Designing a minibinder against phosphopantetheine adenylyltransferase

How does a small helical protein grip a surface that mixes greasy side chains, charged groups and exposed backbone? Burying hydrocarbon is favorable, but any polar group covered along with it loses water and needs a new partner. That is the problem posed by this site on phosphopantetheine adenylyltransferase from Acidimicrobiia. All structures and outcomes here are computed, not measured, and real binding may differ.

Target sequence: MVKVLYPGSFDPVHNGHMEVCATTSRLFDRVVVAVMRNPQKSNPFFTDDERFEMLTEACAHLTNVEVVQFGELVVDLADRLDVDFIVKGLRGAADFESELQMAQMNRSVSGVETLFLPSNAENAFIASKYIRDITRFGTDCSHLVPEAVALRLREKMPK

Starting binder, 65 residues: MKLSKEQQKKFFEYVEKRVSGIGKVFLFTIYLVIQKTKNSKEEILEVFSEVFPEYADLLEDVLNS

In silico complex, binder last:
């Protein structure tokens, strides 16, 4: 049985994340999608619980996916959950060097390997930061995110 | 599922001919999944042909060899 960990901030989860999650669900027996608690991040757009709730709702159709929160190092979570791999999405060359460095550090510290999945062209441009910025300026981007996220983005829109 | 020795040779000869970088990372992901998965050859080809279309022909060649 192959169990994998898909960690992230998911602030918010978007269709690019859901693509990676769906592909991961098709490839492996169990998937843990893990929302990073971030007490050091000043004023996050969504709270830890909001991000957890949106992700849980978005993944509800994937029967082998479990959503958790974590506040420890990813490698410590991976060890505690006894996962075979960490999964990360790669959007393009700009993310590659930092993600590869992190994967090499994680393998060195814990022995856990990281698998990289690409984003398809339809979703590769989607970034949580851009969704947050667009929403702060009052422009609708609900087509780029799951319905659970779209509903909560309306609450963040300026009047 | 696991690749035979001959299939591994074919796969890694292809990897050595590629330049380093993101393509090598994706090819290594493909290898690690194949070595661990219980999914059938057909299931792997279907999913990876969609996810990694650049490597669909390589995978078909390796898995059918």
């Amino acid at each position: 049985m192959v169990k994998v960990l898909y960690p992230g901030s998911f602030d918010p989860v978007h269709n690019g994340h859901m693509e990676v999650c769906a592909t991961t669900s098709r490839l492996f027996d169990r998937v843990v999608v893990a929302v990073m608690r971030n007490p050091q991040k000043s004023n996050p757009f969504f709270t830890d619980d909001e991000r957890f709730e949106m992700l849980t709702e978005a993944c509800a159709h994937l029967t082998n996916v479990e959503v958790v929160q974590f506040g420890e190092l990813v490698v410590d979570l991976a060890d505690r959950l006894d996962v075979d791999f960490i999964v990360k999405g790669l959007r393009g060359a700009a993310d590659f060097e930092s993600e590869l460095q992190m994967a090499q550090m994680n393998r060195s510290v814990s022995g856990v390997e990281t698998l990289f999945l690409p984003s398809n062209a339809e979703n590769a441009f989607i970034a949580s930061k851009y969704i947050r910025d667009i929403t702060r300026f009052g422009t609708d981007c609900s087509h780029l995110v799951p319905e659970a996220v779209a509903l909560r983005l309306r609450e963040k829109m300026p009047k | 599922m696991k690749l035979s020795k001959e299939q591994q040779k074919k796969f890694f000869e292809y990897v050595e001919k590629r330049v380093s970088g993101i393509g090598k990372v994706f090819l290594f992901t493909i290898y690690l999944v194949i070595q661990k998965t219980k999914n059938s050859k057909e299931e792997i080809l279907e999913v990876f042909s969609e996810v990694f279309p650049e490597y669909a022909d390589l995978l078909e060649d390796v898995l059918n060899s």

Each design edits the running best, initially this starting binder, and is compared with it.

1. Does p.Leu32Asp enhance binding to the target? Prediction: No, it greatly reduces binding. Leu32, in the binder's second helix, rests against the target's Phe85, Glu113 and Leu115. With aspartate, no reliable bound arrangement emerges, plausibly because a negative charge suits neither the greasy neighbors nor the glutamate. The edit is dropped.

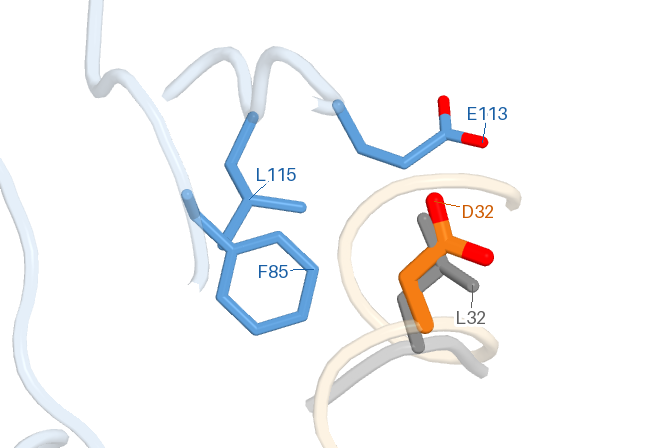
The binder's p.Leu32Asp edit beside target Phe85, Glu113 and Leu115, with the old side chain gray, the new one orange and target residues blue. Only one of the repeated predictions is pictured each time, with dashes for its possible hydrogen bonds; the text counts only contacts that most of the models share.

2. What is the expected affinity change for p.Val47Ile? Prediction: An increase. Both side chains, in the binder's third helix, lie against target Arg26 and Leu27. Isoleucine's extra carbon may fill that space more snugly, although binder Phe26 loses contact with target Leu117. This becomes the running best.

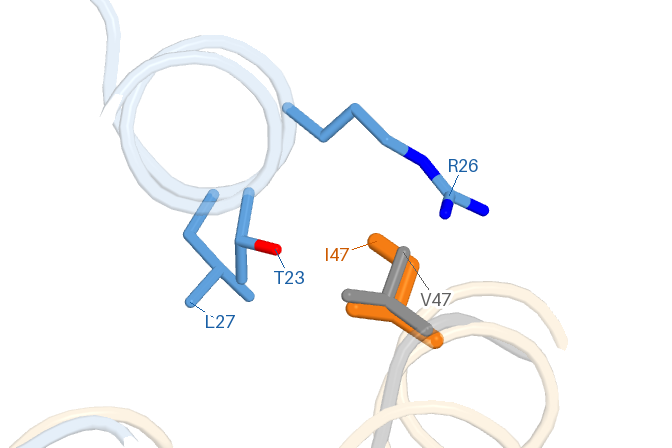
The binder's p.Val47Ile edit with target Thr23, Arg26 and Leu27.

3. What would you expect p.Thr37Ile with p.Ile47Lys to do to binding strength? Prediction: Probably weaken it greatly. Binder loop residue 37 goes from grazing target Leu27 to resting on target Phe85, while Lys47 keeps target Leu27 but leaves Arg26. The binder shifts, and its Phe26 trades target Leu90 and Phe116 for Leu117. Repulsion between lysine and arginine could contribute, but neither edit is isolated. Both are dropped.

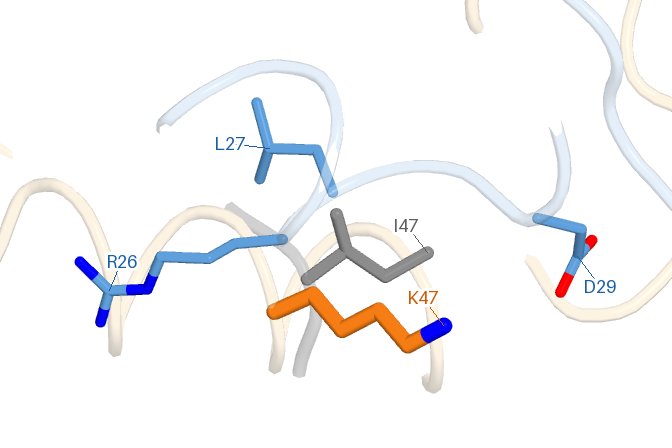
The binder's p.Ile47Lys edit with target Arg26, Leu27 and Asp29, the old binder overlaid on the new pose.

4. Does p.Phe28Arg enhance binding? Prediction: No, binding is essentially unaltered. The binder's Phe28, in the second helix, only brushes target Glu113. Arginine could in principle pair with that glutamate but finds no lasting partner, so little seems lost or gained. Phenylalanine stays.

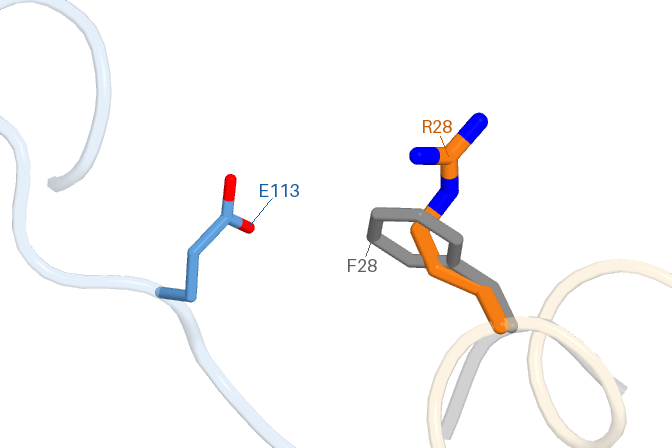
The binder's p.Phe28Arg edit with target Glu113.

5. How is affinity expected to change with p.Ile47Val and p.Phe48Tyr? Prediction: A large decrease. Binder Ile47 and Phe48 both cover target Leu27, and the variant has no dependable docking position. Because the starting binder docks with Val47, suspicion falls on Tyr48, whose hydroxyl may be unwelcome in greasy surroundings. Neither edit is kept.

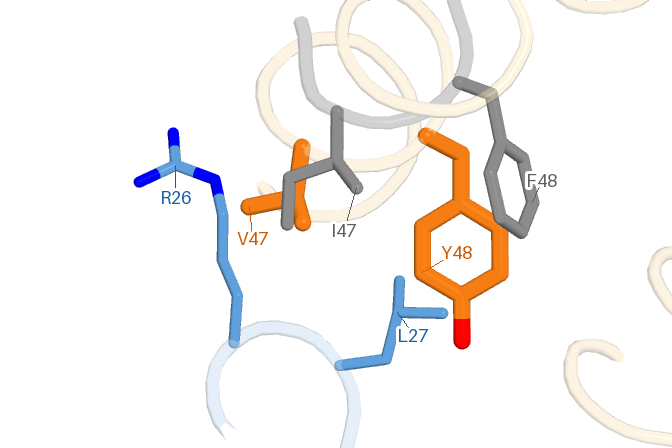
The binder's p.Ile47Val and p.Phe48Tyr edits with target Arg26 and Leu27.

6. What might p.Leu32Phe with p.Phe52Arg do to binding strength? Prediction: Probably weaken it. Binder Phe32 retains target Leu115 but loses Phe85 and Glu113, and Arg52, in a binder loop, retains target Pro118 but loses Leu117. Binder Lys36 also gives up its salt bridge to target Asp84. New contacts from binder Thr29 and Val33 apparently cannot compensate. The rigid ring, the new charge or both may fit poorly, and both are dropped.

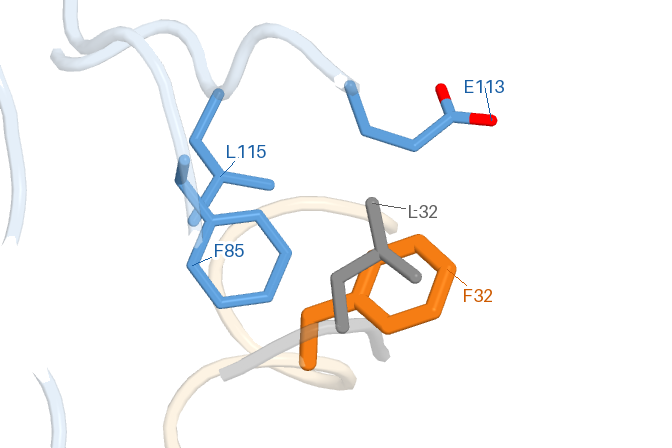
The binder's p.Leu32Phe edit with target Phe85, Glu113 and Leu115.

7. Does p.Lys38Val improve binding? Prediction: No, it reduces binding sharply. Binder Lys38 sits in a loop and hardly reaches target Met1, yet the variant yields no trustworthy complex. Contacts do not explain this; perhaps valine, branched close to the backbone, disfavors the loop's shape. The running best stands.

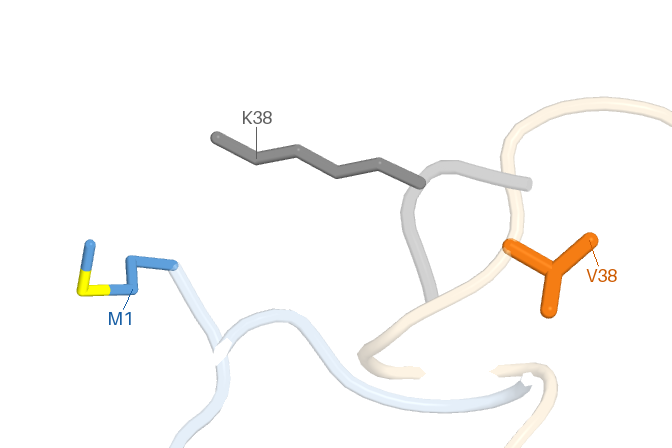
The binder's p.Lys38Val edit with target Met1, the variant overlaid on the earlier design's pose.

8. What affinity change is expected for p.Thr29Ser with p.Ile47Val? Prediction: A decrease. Like threonine, binder Ser29 touches target Leu115 and hydrogen-bonds to the backbone of target Phe116, while Val47 still meets target Arg26 and Leu27. Each edit removes a carbon, but undoing design 2 could alone account for the loss. Neither is kept.

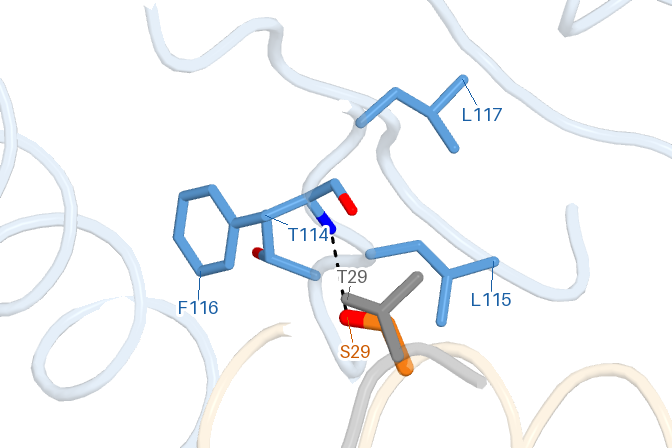
The binder's p.Thr29Ser edit with target Thr114, Leu115, Phe116 and Leu117.

9. What would you expect p.Ile44Leu to do to binding, if anything? Prediction: Probably nothing. Either isomer, in the binder's third helix, merely skims target Leu27. Binder Lys36 loses its salt bridge to target Asp84 and binder Phe48 leaves target Leu27, suggesting that neither contact is decisive here. Isoleucine stays.

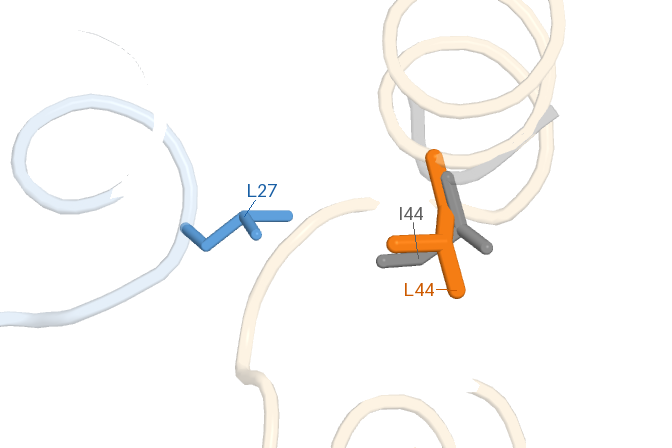
The binder's p.Ile44Leu edit with target Leu27.

10. Do p.Thr37Trp and p.Val51Leu enhance binding? Prediction: No, they greatly reduce it. Binder Thr37 only grazes target Leu27, whereas Val51, in the third helix, nestles against target Thr23 and Pro118. With both enlarged, the binder has no convincing placement. Crowding at either position is a possible cause, and both edits are dropped.

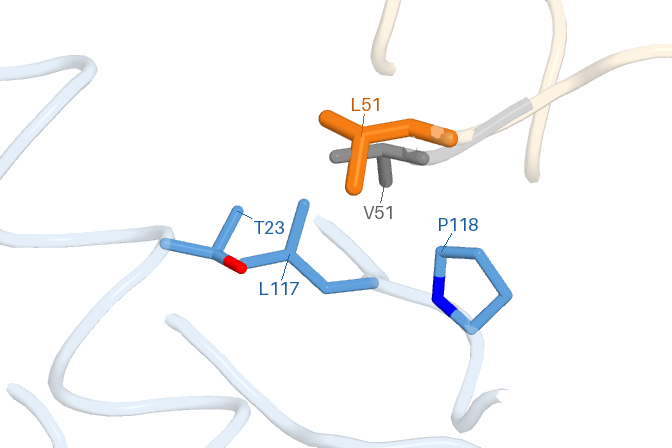
The binder's p.Val51Leu edit with target Thr23, Leu117 and Pro118.

11. What is the expected affinity change for p.Thr37Val with p.Asn39Val? Prediction: A large decrease. Binder Val37 gains contact with target Phe28, while Val39 loses asparagine's faint touch on target Arg26 and Leu27. Such modest changes hardly explain the outcome; the loop may miss a polar group or resist valine's branching. The running best stands.

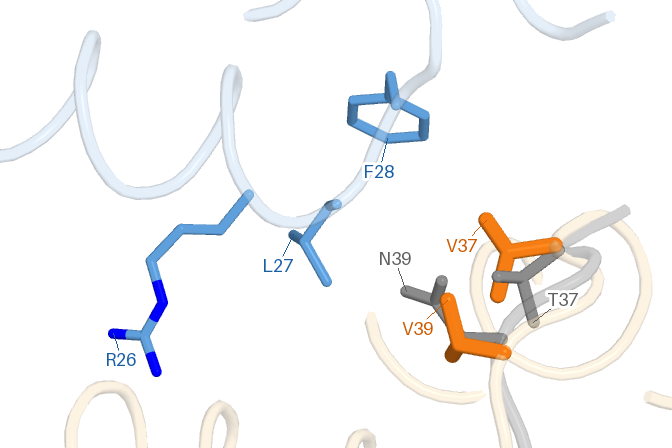
The binder's p.Thr37Val and p.Asn39Val edits with target Arg26, Leu27 and Phe28.

12. How would you expect p.Phe26Leu with p.Lys36Gln to affect binding? Prediction: Probably weaken it. Binder Phe26 spans target Leu90, Phe116 and Pro118, but leucine reaches only Phe116. Binder Gln36 stays on target Phe85 without the salt bridge to Asp84, and binder Leu32 leaves target Glu113. Since design 9 tolerates losing that bridge, the missing ring is the likelier, though unproven, cause. Both edits are dropped.

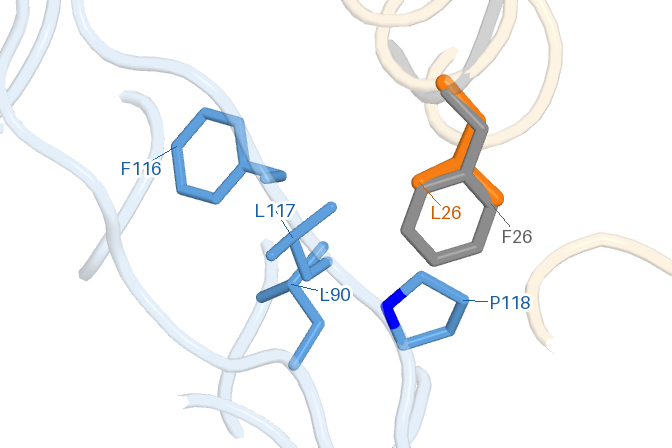
The binder's p.Phe26Leu edit with target Leu90, Phe116, Leu117 and Pro118.

13. Do p.Thr29Asp and p.Glu50Asp strengthen binding? Prediction: No, they weaken it greatly. Binder Asp29 keeps the contact with target Leu115 and the hydrogen bond to Phe116's backbone, and Asp50 keeps the salt bridge to target Arg26. Only binder Phe52's contact with target Leu117 disappears. Burying a charge at 29 may be costly, though the shorter acid at 50 could also matter. Neither is kept.

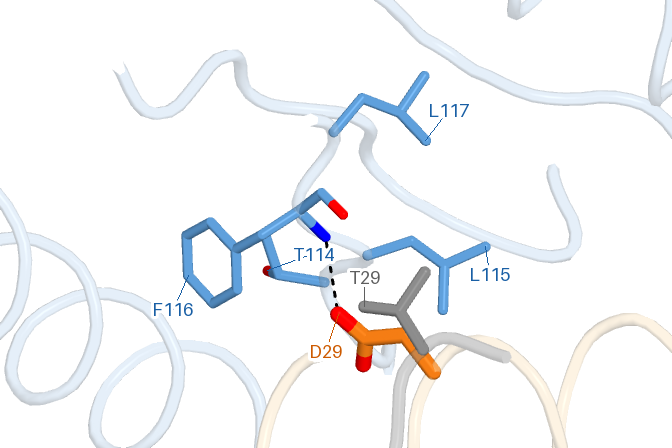
The binder's p.Thr29Asp edit with target Thr114, Leu115, Phe116 and Leu117.

14. What affinity change is expected for p.Phe26Tyr with p.Asn39Leu? Prediction: An increase. Binder Tyr26 keeps target Leu90, Phe116 and Pro118 and also reaches Leu117. In the binder's loop, Leu39 settles onto target Leu27, which asparagine only brushed. Broader coverage of greasy surface plausibly helps, though the credit cannot be divided. Both edits join the running best.

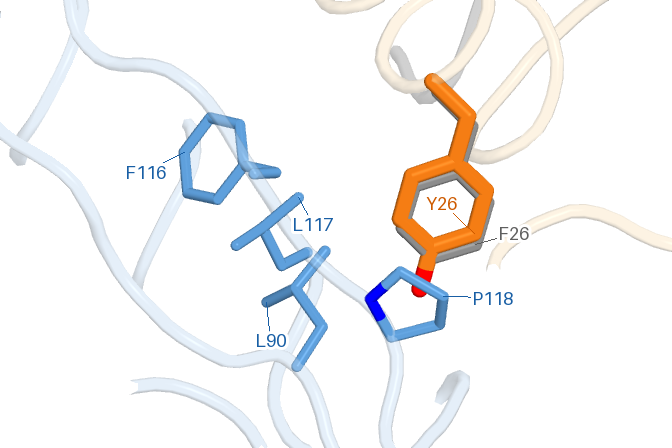
The binder's p.Phe26Tyr edit with target Leu90, Phe116, Leu117 and Pro118.

15. What would you expect from p.Ile22Val with p.Glu50Val? Prediction: Probably much weaker binding. In the binder's second helix, the shorter Val22 keeps target Phe96 but loses Leu90. Binder Val50 cannot form glutamate's salt bridge to target Arg26, and the bridge from binder Lys36 to target Asp84 also goes. Lost packing and lost charge pairing may both contribute. The edits are dropped.

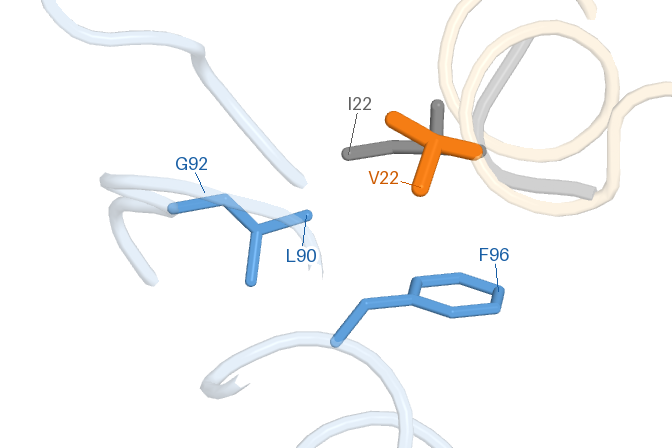
The binder's p.Ile22Val edit with target Leu90, Gly92 and Phe96.

16. Do p.Leu32Met and p.Lys38Asn enhance binding? Prediction: Yes, they enhance it. Binder Met32 holds target Phe85 and Leu115 but leaves Glu113, and Asn38 makes no lasting target contact. Binder Phe28 now lies against target Glu113 and Leu115, and binder Val33 gains target Leu27, although the bridge to target Asp84 is lost. Flexible methionine may let its neighbors settle, or asparagine may suit the loop. Both edits are kept.

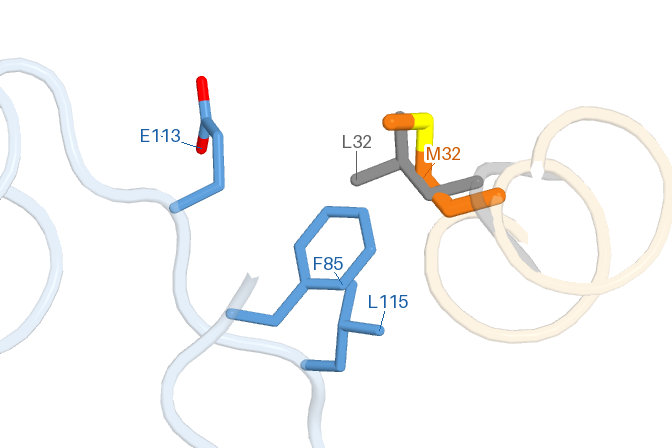
The binder's p.Leu32Met edit with target Phe85, Glu113 and Leu115.

Design 16 is the best overall, carrying p.Phe26Tyr, p.Leu32Met, p.Lys38Asn, p.Asn39Leu and p.Val47Ile. Its interface is modelled with confidence, and it is predicted to bind far better than the starting binder.

Final sequence: MKLSKEQQKKFFEYVEKRVSGIGKVYLFTIYMVIQKTNLSKEEILEIFSEVFPEYADLLEDVLNS

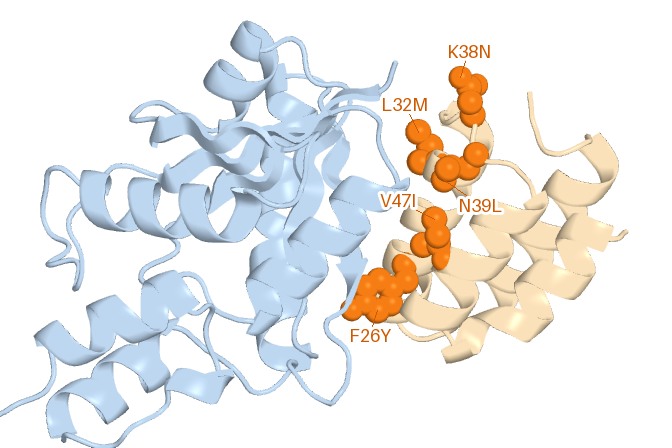
The final complex, with the target pale blue, the binder pale orange and side chains that differ from the start as orange spheres.

What does this target want? The predictions favor broad, closely fitted hydrophobic coverage. In the binder's second helix, that means Ile22 and Val25 against target Phe96, an aromatic ring at 26 across target Leu90 and Phe116 to Pro118, and a flexible nonpolar chain at 32 against target Phe85 and Leu115. Binder Val33, Leu39, Ile47 and Phe48 gather around target Leu27, while Val51 and Phe52 cover target Pro118. Of these, only isoleucine at 47 shows a predicted gain as a single edit.

The favored designs also keep binder Thr29 hydrogen-bonded to the backbone of target Phe116, and binder Glu50 paired with target Arg26. The salt bridge to target Asp84 appears dispensable.

The predictions argue against aspartate at binder position 32, valine at 38 and probably tyrosine at 48. Less certainly, because the edits come in pairs, they discourage charges at 29, 47 and 52, smaller side chains at 22 and 26, a larger one at 51, and hydrophobic replacements for Thr37.